Engineer: The target is an Asp23/Gls24 family envelope stress response protein from Corynebacterium, possibly one domain of it: MARTPITLEVGEAVRDSALGVPGVAGLHRGRVGEVALLLPNARIDGLRQAYRDGERGIEVHIVFDTASGRDIQSVAADVRSAVLGASDLPFVDVVVADAQ

The starting minibinder is: DGFRFVVRFDKKRRYFVIRIWSADQPDTDKDYLRLKIELSFFKKLLKEAPELLGPLKEQMEIEYKKAA

This is the structural model for those sequences.
């Protein structure tokens, strides 16, 4: 059985849950906009499909909020936890691409 | 320190790859956080707010120095 494709509903849940984590200022679309979840009729910037051990998961690329006072490990762990809780994805990787 | 981690620096792609486990997980456990941190971001934080790197800072500096 092939792995289930990431749907728009799942992608929106991932985006919204990651954005709700204190210490996340936004999602990062990459230097030239190359980081996106591309769907038949939609795109969600800052997300990218990832593959590990034959499973399909997601990379979440974030802009870190330095004003929050939180350390990077804590913010990243919360993003992973929130995204796993909001989706049924087998794994979540976190990329800290920039700060503001 | 309630977690364990391993840091690697990818010199060609200019980012750190960090695997993070809770303190009571074995390091063979696949249920870990995989965190990537861009080199430019690391350098920015090191200069402006190094405390936000938390427990990762020292090992990241070591791995970066090894790659230089």
């Amino acid at each position: 059985m092939a792995r289930t494709p990431i749907t728009l509903e799942v992608g929106e849940a991932v985006r919204d849950s990651a954005l709700g984590v204190p210490g996340v200022a936004g999602l990062h679309r990459g230097r030239v906009g190359e980081v996106a979840l591309l769907l038949p009729n939609a795109r969600i910037d800052g997300l990218r499909q990832a593959y590990r051990d034959g499973e399909r998961g997601i990379e979440v690329h974030i802009v870190f909020d330095t004003a929050s006072g939180r350390d990077i490990q804590s913010v990243a762990a919360d993003v992973r936890s929130a995204v796993l809780g909001a989706s049924d994805l087998p794994f979540v990787d976190v990329v800290v691409a920039d700060a503001q | 320190d309630g977690f364990r981690f391993v840091v690697r620096f990818d010199k060609k792609r200019r980012y750190f790859v960090i695997r993070i486990w809770s303190a009571d997980q074995p390091d063979t456990d696949k249920d870990y956080l995989r965190l990537k941190i861009e080199l430019s971001f690391f350098k920015k934080l090191l200069k402006e707010a190094p405390e936000l790197l938390g427990p990762l800072k020292e090992q990241m500096e070591i791995e970066y120095k090894k790659a230089a």

How does it sit?

Analyst: Every structure and outcome here is computed rather than measured. The binder's third strand pairs with a target strand, with R34, K36 and E38 making backbone hydrogen bonds to target V94 and V96. Binder L33 and L35 lean on the helix around target A76, while binder F41, L45 and L52 gather around target I72. This design is our first reference.

Engineer: What do F3->L, K36->V and L52->K do together?

Analyst: F3 touches target Q73, K36 forms a salt bridge with target E59, and L52 rests against target F64, T66 and G69. The variant is predicted to be neutral, so the reference stays. The E59 bridge, the G69 contact and binder E38's backbone bond disappear, but positions 36 and 52 keep their backbone bonds, which may explain the tolerance.

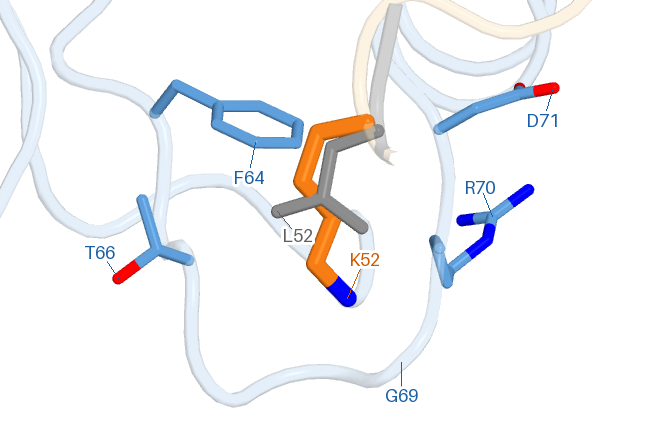
L52->K near target F64, T66 and G69, with the old side chain gray, the new one orange and target residues blue. Throughout, dashed lines are the polar contacts of just the one model drawn; the discussion ignores those that don't recur across predictions.

Engineer: And F3->Y alone, beside target Q73?

Analyst: It underperforms in silico. Tyrosine still touches Q73, so the contacts don't explain the cost of the added hydroxyl.

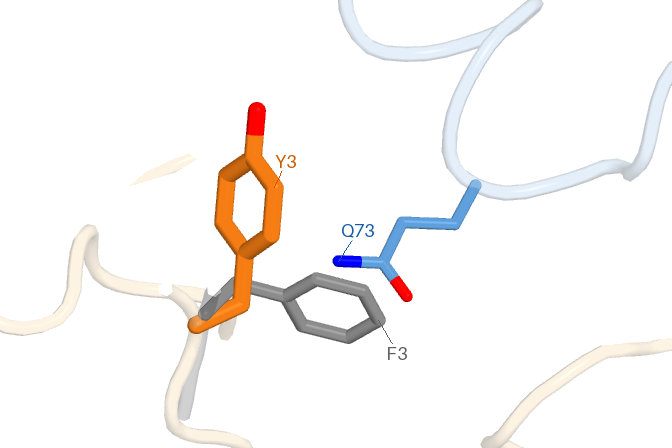
F3->Y beside target Q73.

Engineer: What about L33->R, L35->K and L52->P?

Analyst: L33 and L35 both cover target A76 and V94, and L52's backbone bonds to target I72. The predicted loss is large, and the binder cannot be placed reliably. Charges on a nonpolar patch could be responsible, as could proline's lack of a backbone NH.

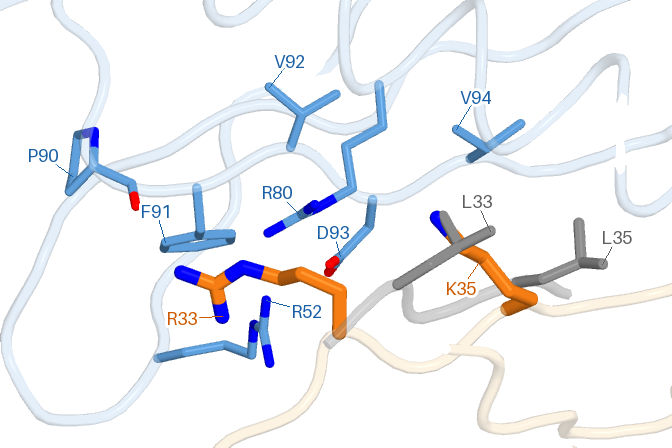
L33->R and L35->K overlaid on the reference pose, near target R80, D93 and V94.

Engineer: K44 hydrogen-bonds to the backbone of target A99. How does K44->R fare?

Analyst: Predicted affinity is essentially unchanged. Arginine keeps that bond and adds a salt bridge to target D98, perhaps too exposed to water to count for much.

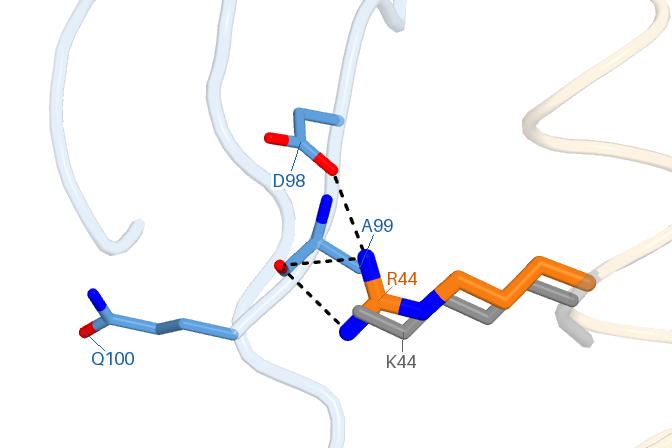
K44->R beside target D98, A99 and Q100.

Engineer: And F3->V, K36->R and K44->H?

Analyst: The original side chains contact target Q73, E59 and A99, respectively. The combination is neutral in silico. V3 only grazes Q73, H44 has no lasting contact, and R36 loses the bridge and approaches positively charged target R48. Those side-chain contacts seem dispensable, although binder L56 now meets Q73 and may compensate.

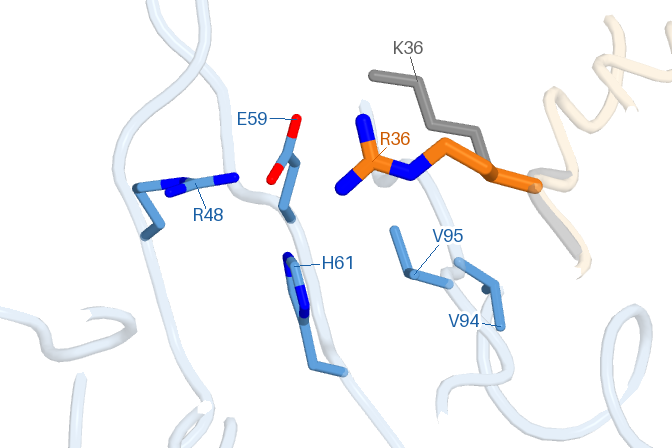
K36->R near target R48, E59 and V95.

Engineer: What happens with I20->H, Y32->H and L35->V?

Analyst: I20 touches target Q73, Y32 hydrogen-bonds to target R52, and L35 spans target A76 and V94. Predicted affinity decreases sharply. H20 gains a hydrogen bond to Q73, but the R52 bond goes, positions 33 and 35 both leave V94, and binder D31 loses its bridge to target R80. Looser strand packing is a plausible cause, though no replacement is isolated.

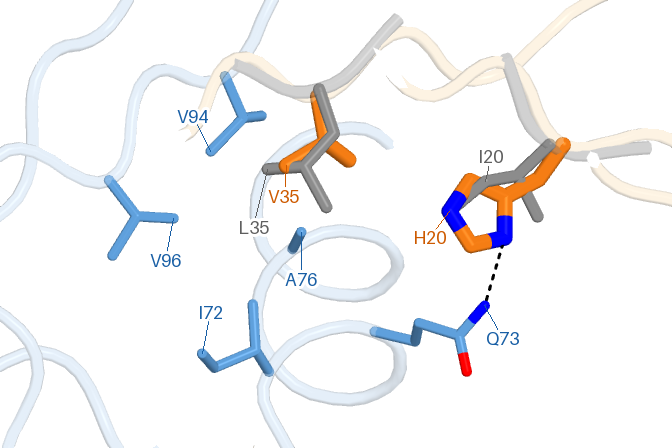
L35->V and I20->H near target Q73, A76 and V94.

Engineer: How about Y32->D, E38->L and L52->Y?

Analyst: Y32 bonds to target R52, E38 pairs with target V96, and L52 lies against target F64. This variant underperforms by a wide margin in silico. With no dependable model of the complex, the cause stays open.

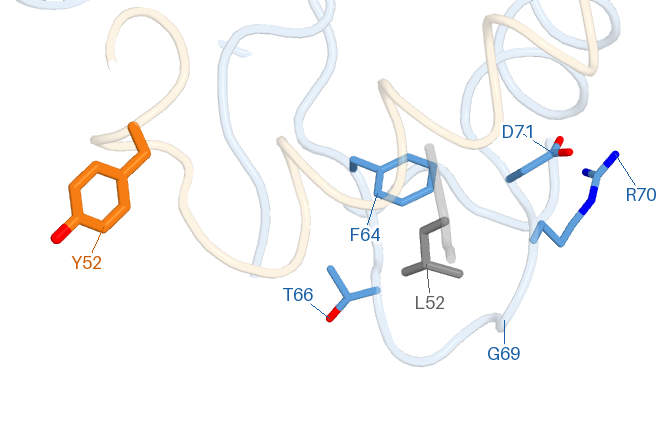
L52->Y overlaid on the reference pose, near target F64, T66 and G69.

Engineer: L33 touches target A76, A77, R80 and V94. What does L33->V do?

Analyst: It is predicted to be deleterious. The shorter valine misses V94, and binder E38 loses its backbone bond to target V96. A few contacts appear elsewhere, but leucine's reach seems to matter more.

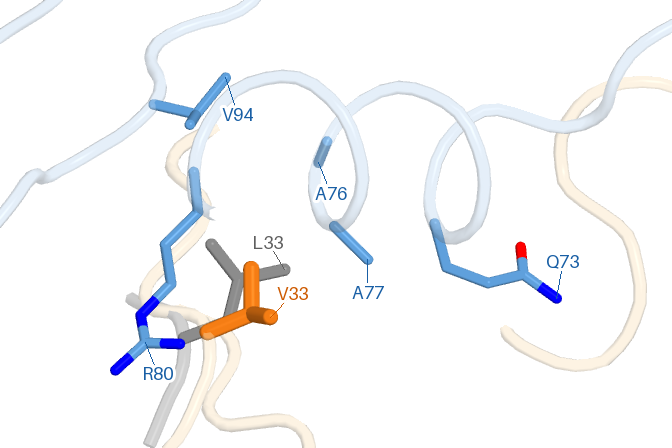
L33->V among target A76, A77, R80 and V94.

Engineer: And L33->I, on that same patch?

Analyst: That also gives a predicted loss. Isoleucine keeps target A77 and R80 but misses A76 and V94. It matches leucine in size yet, like valine, branches next to the backbone, so shape probably matters as well as hydrophobicity.

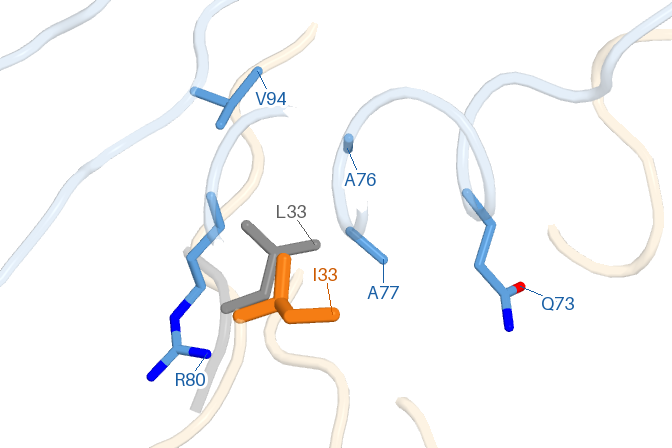
L33->I among target A76, A77, R80 and V94.

Engineer: What of K30->E, E51->I and L53->V?

Analyst: These loop residues only brush target D53, D71 and I72, respectively. Together the replacements are predicted to be strongly deleterious. I51 now touches target F64 and bonds to I72's backbone, as binder L52 does in the reference, while V53 meets D71. That suggests the loop sits in a shifted, less favorable position.

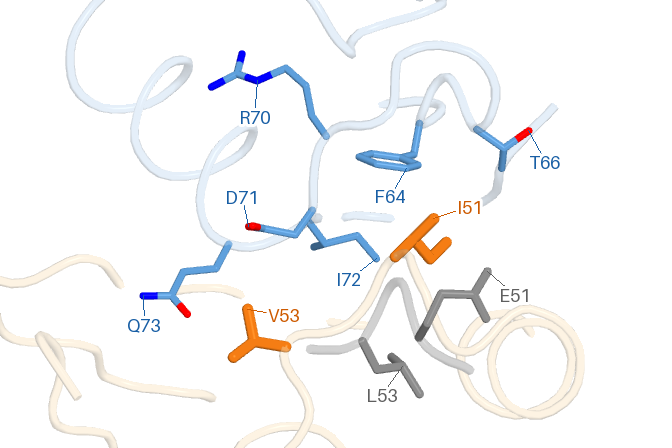
E51->I and L53->V near target F64, D71 and I72, with the old binder overlaid on the new pose.

Engineer: And E51->D alone, at the edge of target D71?

Analyst: No real change is predicted. Aspartate keeps the charge and the same marginal contact, so the starting design remains the reference.

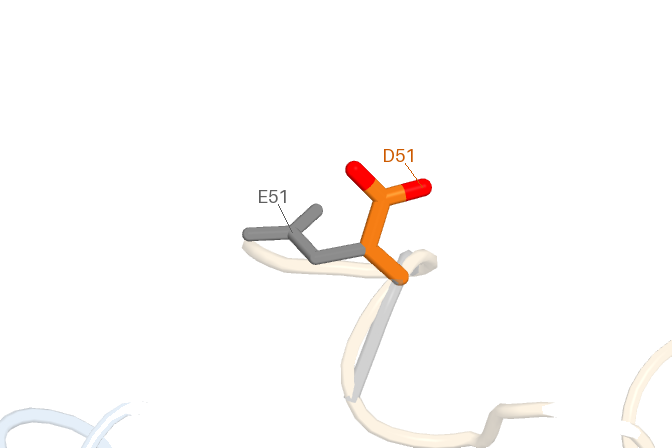
E51->D, with no target residue close enough to draw.

Engineer: R34 lies against target D93 and pairs with the backbone of target V94. What does R34->G do?

Analyst: It outperforms the reference in silico and is carried forward. Glycine gives up D93 but keeps the backbone bond. Binder K30 and Y32 now form backbone hydrogen bonds to target R52, replacing Y32's earlier bond, and K30 settles against target D53. Removing a bulky positive side chain near R52 may let this loop approach.

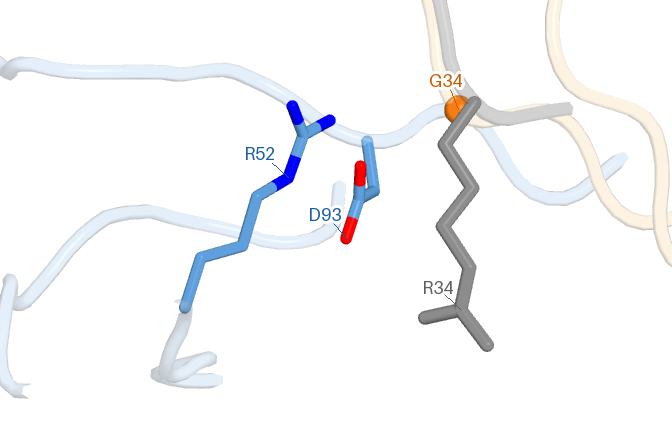
R34->G near target R52 and D93.

Engineer: On that new reference, what about L35->I, E38->L and F41->Y?

Analyst: L35 covers target A76 and V94, E38 pairs with target V96, and F41 reaches target F64, I72, V96, D98 and A99. Predicted affinity decreases. I35 misses V94, L38 loses the pairing, and Y41 leaves the nonpolar residues, bonding instead to the backbone of target A97. Any of these could contribute.

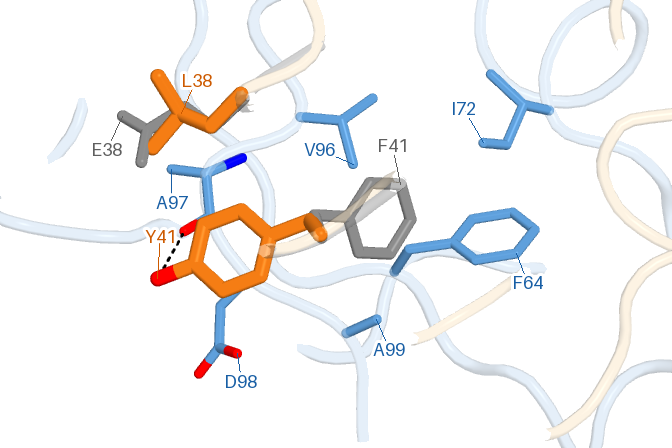
F41->Y and E38->L near target F64, V96, A97 and D98.

Engineer: And D24->G, F41->A and A68->Q?

Analyst: D24 and A68 make no stable target contact, while F41 sits among target F64, I72 and V96. The predicted gain is large, and this variant becomes the reference. A41 touches only target D98. Binder L45 moves from target I72 to F64 and A99, and binder K44 gains a salt bridge to D98. Removing the ring may let the helix seat better, although the two other replacements cannot be excluded.

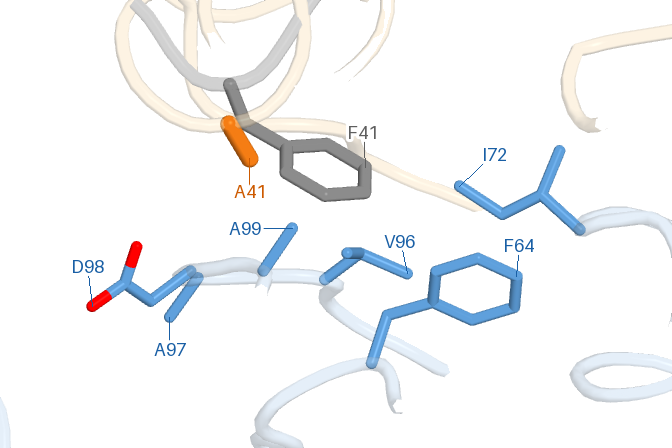
F41->A near target F64, I72, D98 and A99.

Engineer: From there, how do D31->E, L35->Q and L53->I fare?

Analyst: D31 bridges to target R80, L35 covers target A76 and V94, and L53 skims target I72 and Q73. The result is a large predicted loss. The bridge disappears, Q35 leaves V94 and bonds to Q73's backbone, and binder L33 lifts off target A76 and A77. A polar amide probably suits this patch poorly, but the lost bridge may matter too.

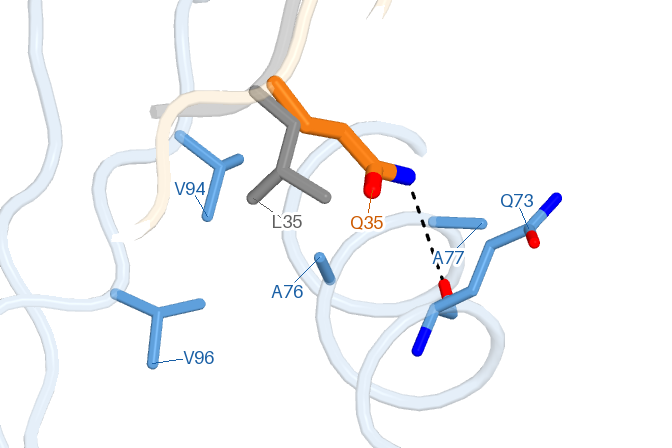
L35->Q near target Q73, A76 and V94.

Engineer: S40 lies just within reach of target A97. What about S40->I?

Analyst: It is predicted to be neutral and isn't kept. Isoleucine only grazes target A97 and D98, and binder L45 loses target A99. The extra nonpolar surface apparently finds little to cover.

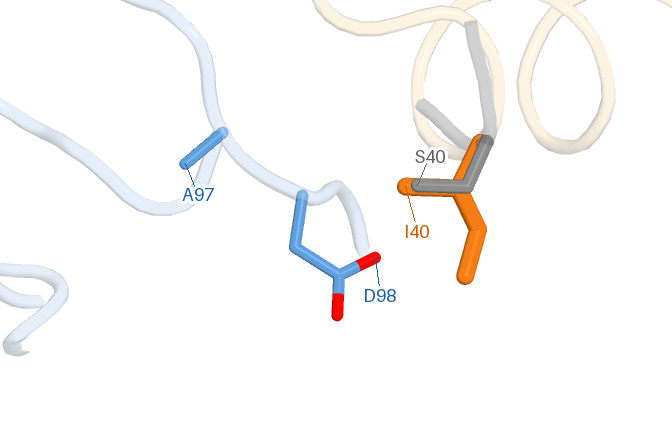
S40->I beside target A97 and D98.

Engineer: And K30->A, L33->F and L35->R?

Analyst: K30 engages target R52 and D53, while the leucines cover target A76, A77, R80 and V94 between them. Predicted affinity decreases steeply. A30 loses its contacts, F33 retains only R80, R35 retains only A76, and binder K36's bridge to target E59 breaks. A bulky ring and a charge likely fit poorly here, though their effects can't be separated from the loop change.

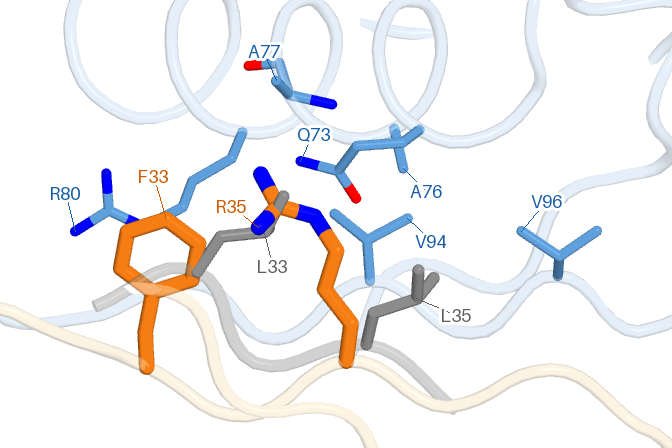
L35->R and L33->F near target A76, A77, R80 and V94.

Engineer: Which design ranks best overall?

Analyst: The one carrying R34->G, D24->G, F41->A and A68->Q. It far outperforms the start in silico, and its interface is modelled with confidence: DGFRFVVRFDKKRRYFVIRIWSAGQPDTDKDYLGLKIELSAFKKLLKEAPELLGPLKEQMEIEYKKAQ

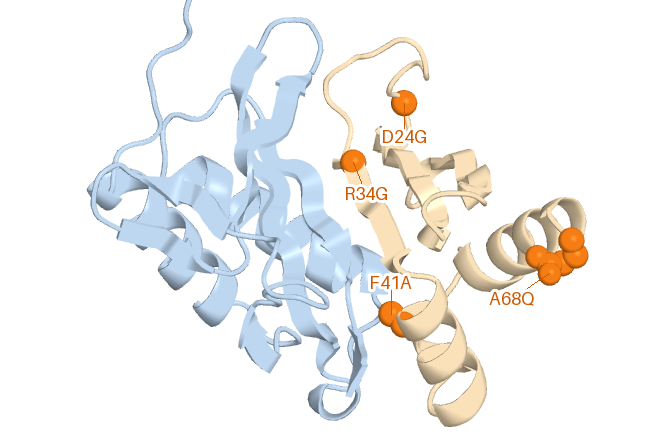
The whole complex, with the target pale blue, the binder pale orange and side chains that differ from the start as orange spheres.

Engineer: So what does this target want from a binder?

Analyst: The predictions favor a strand whose positions 34, 36 and 38 pair with target V94 and V96, with leucines at 33 and 35 covering the patch around target A76. They favor glycine at 34, with the preceding loop against target R52 and R80. The best design also has alanine at 41, a preference seen only in combination, with L45 on target F64 and L52's backbone bonded to target I72.

Binder positions 36, 40 and 44 tolerate the replacements tried, and an extra salt bridge alone brings no predicted gain. The predictions argue against valine or isoleucine at 33 and tyrosine at 3. On evidence from combined replacements, they also disfavor giving up L35, putting a charge or ring at 33, and disturbing how the loop around 52 meets the target.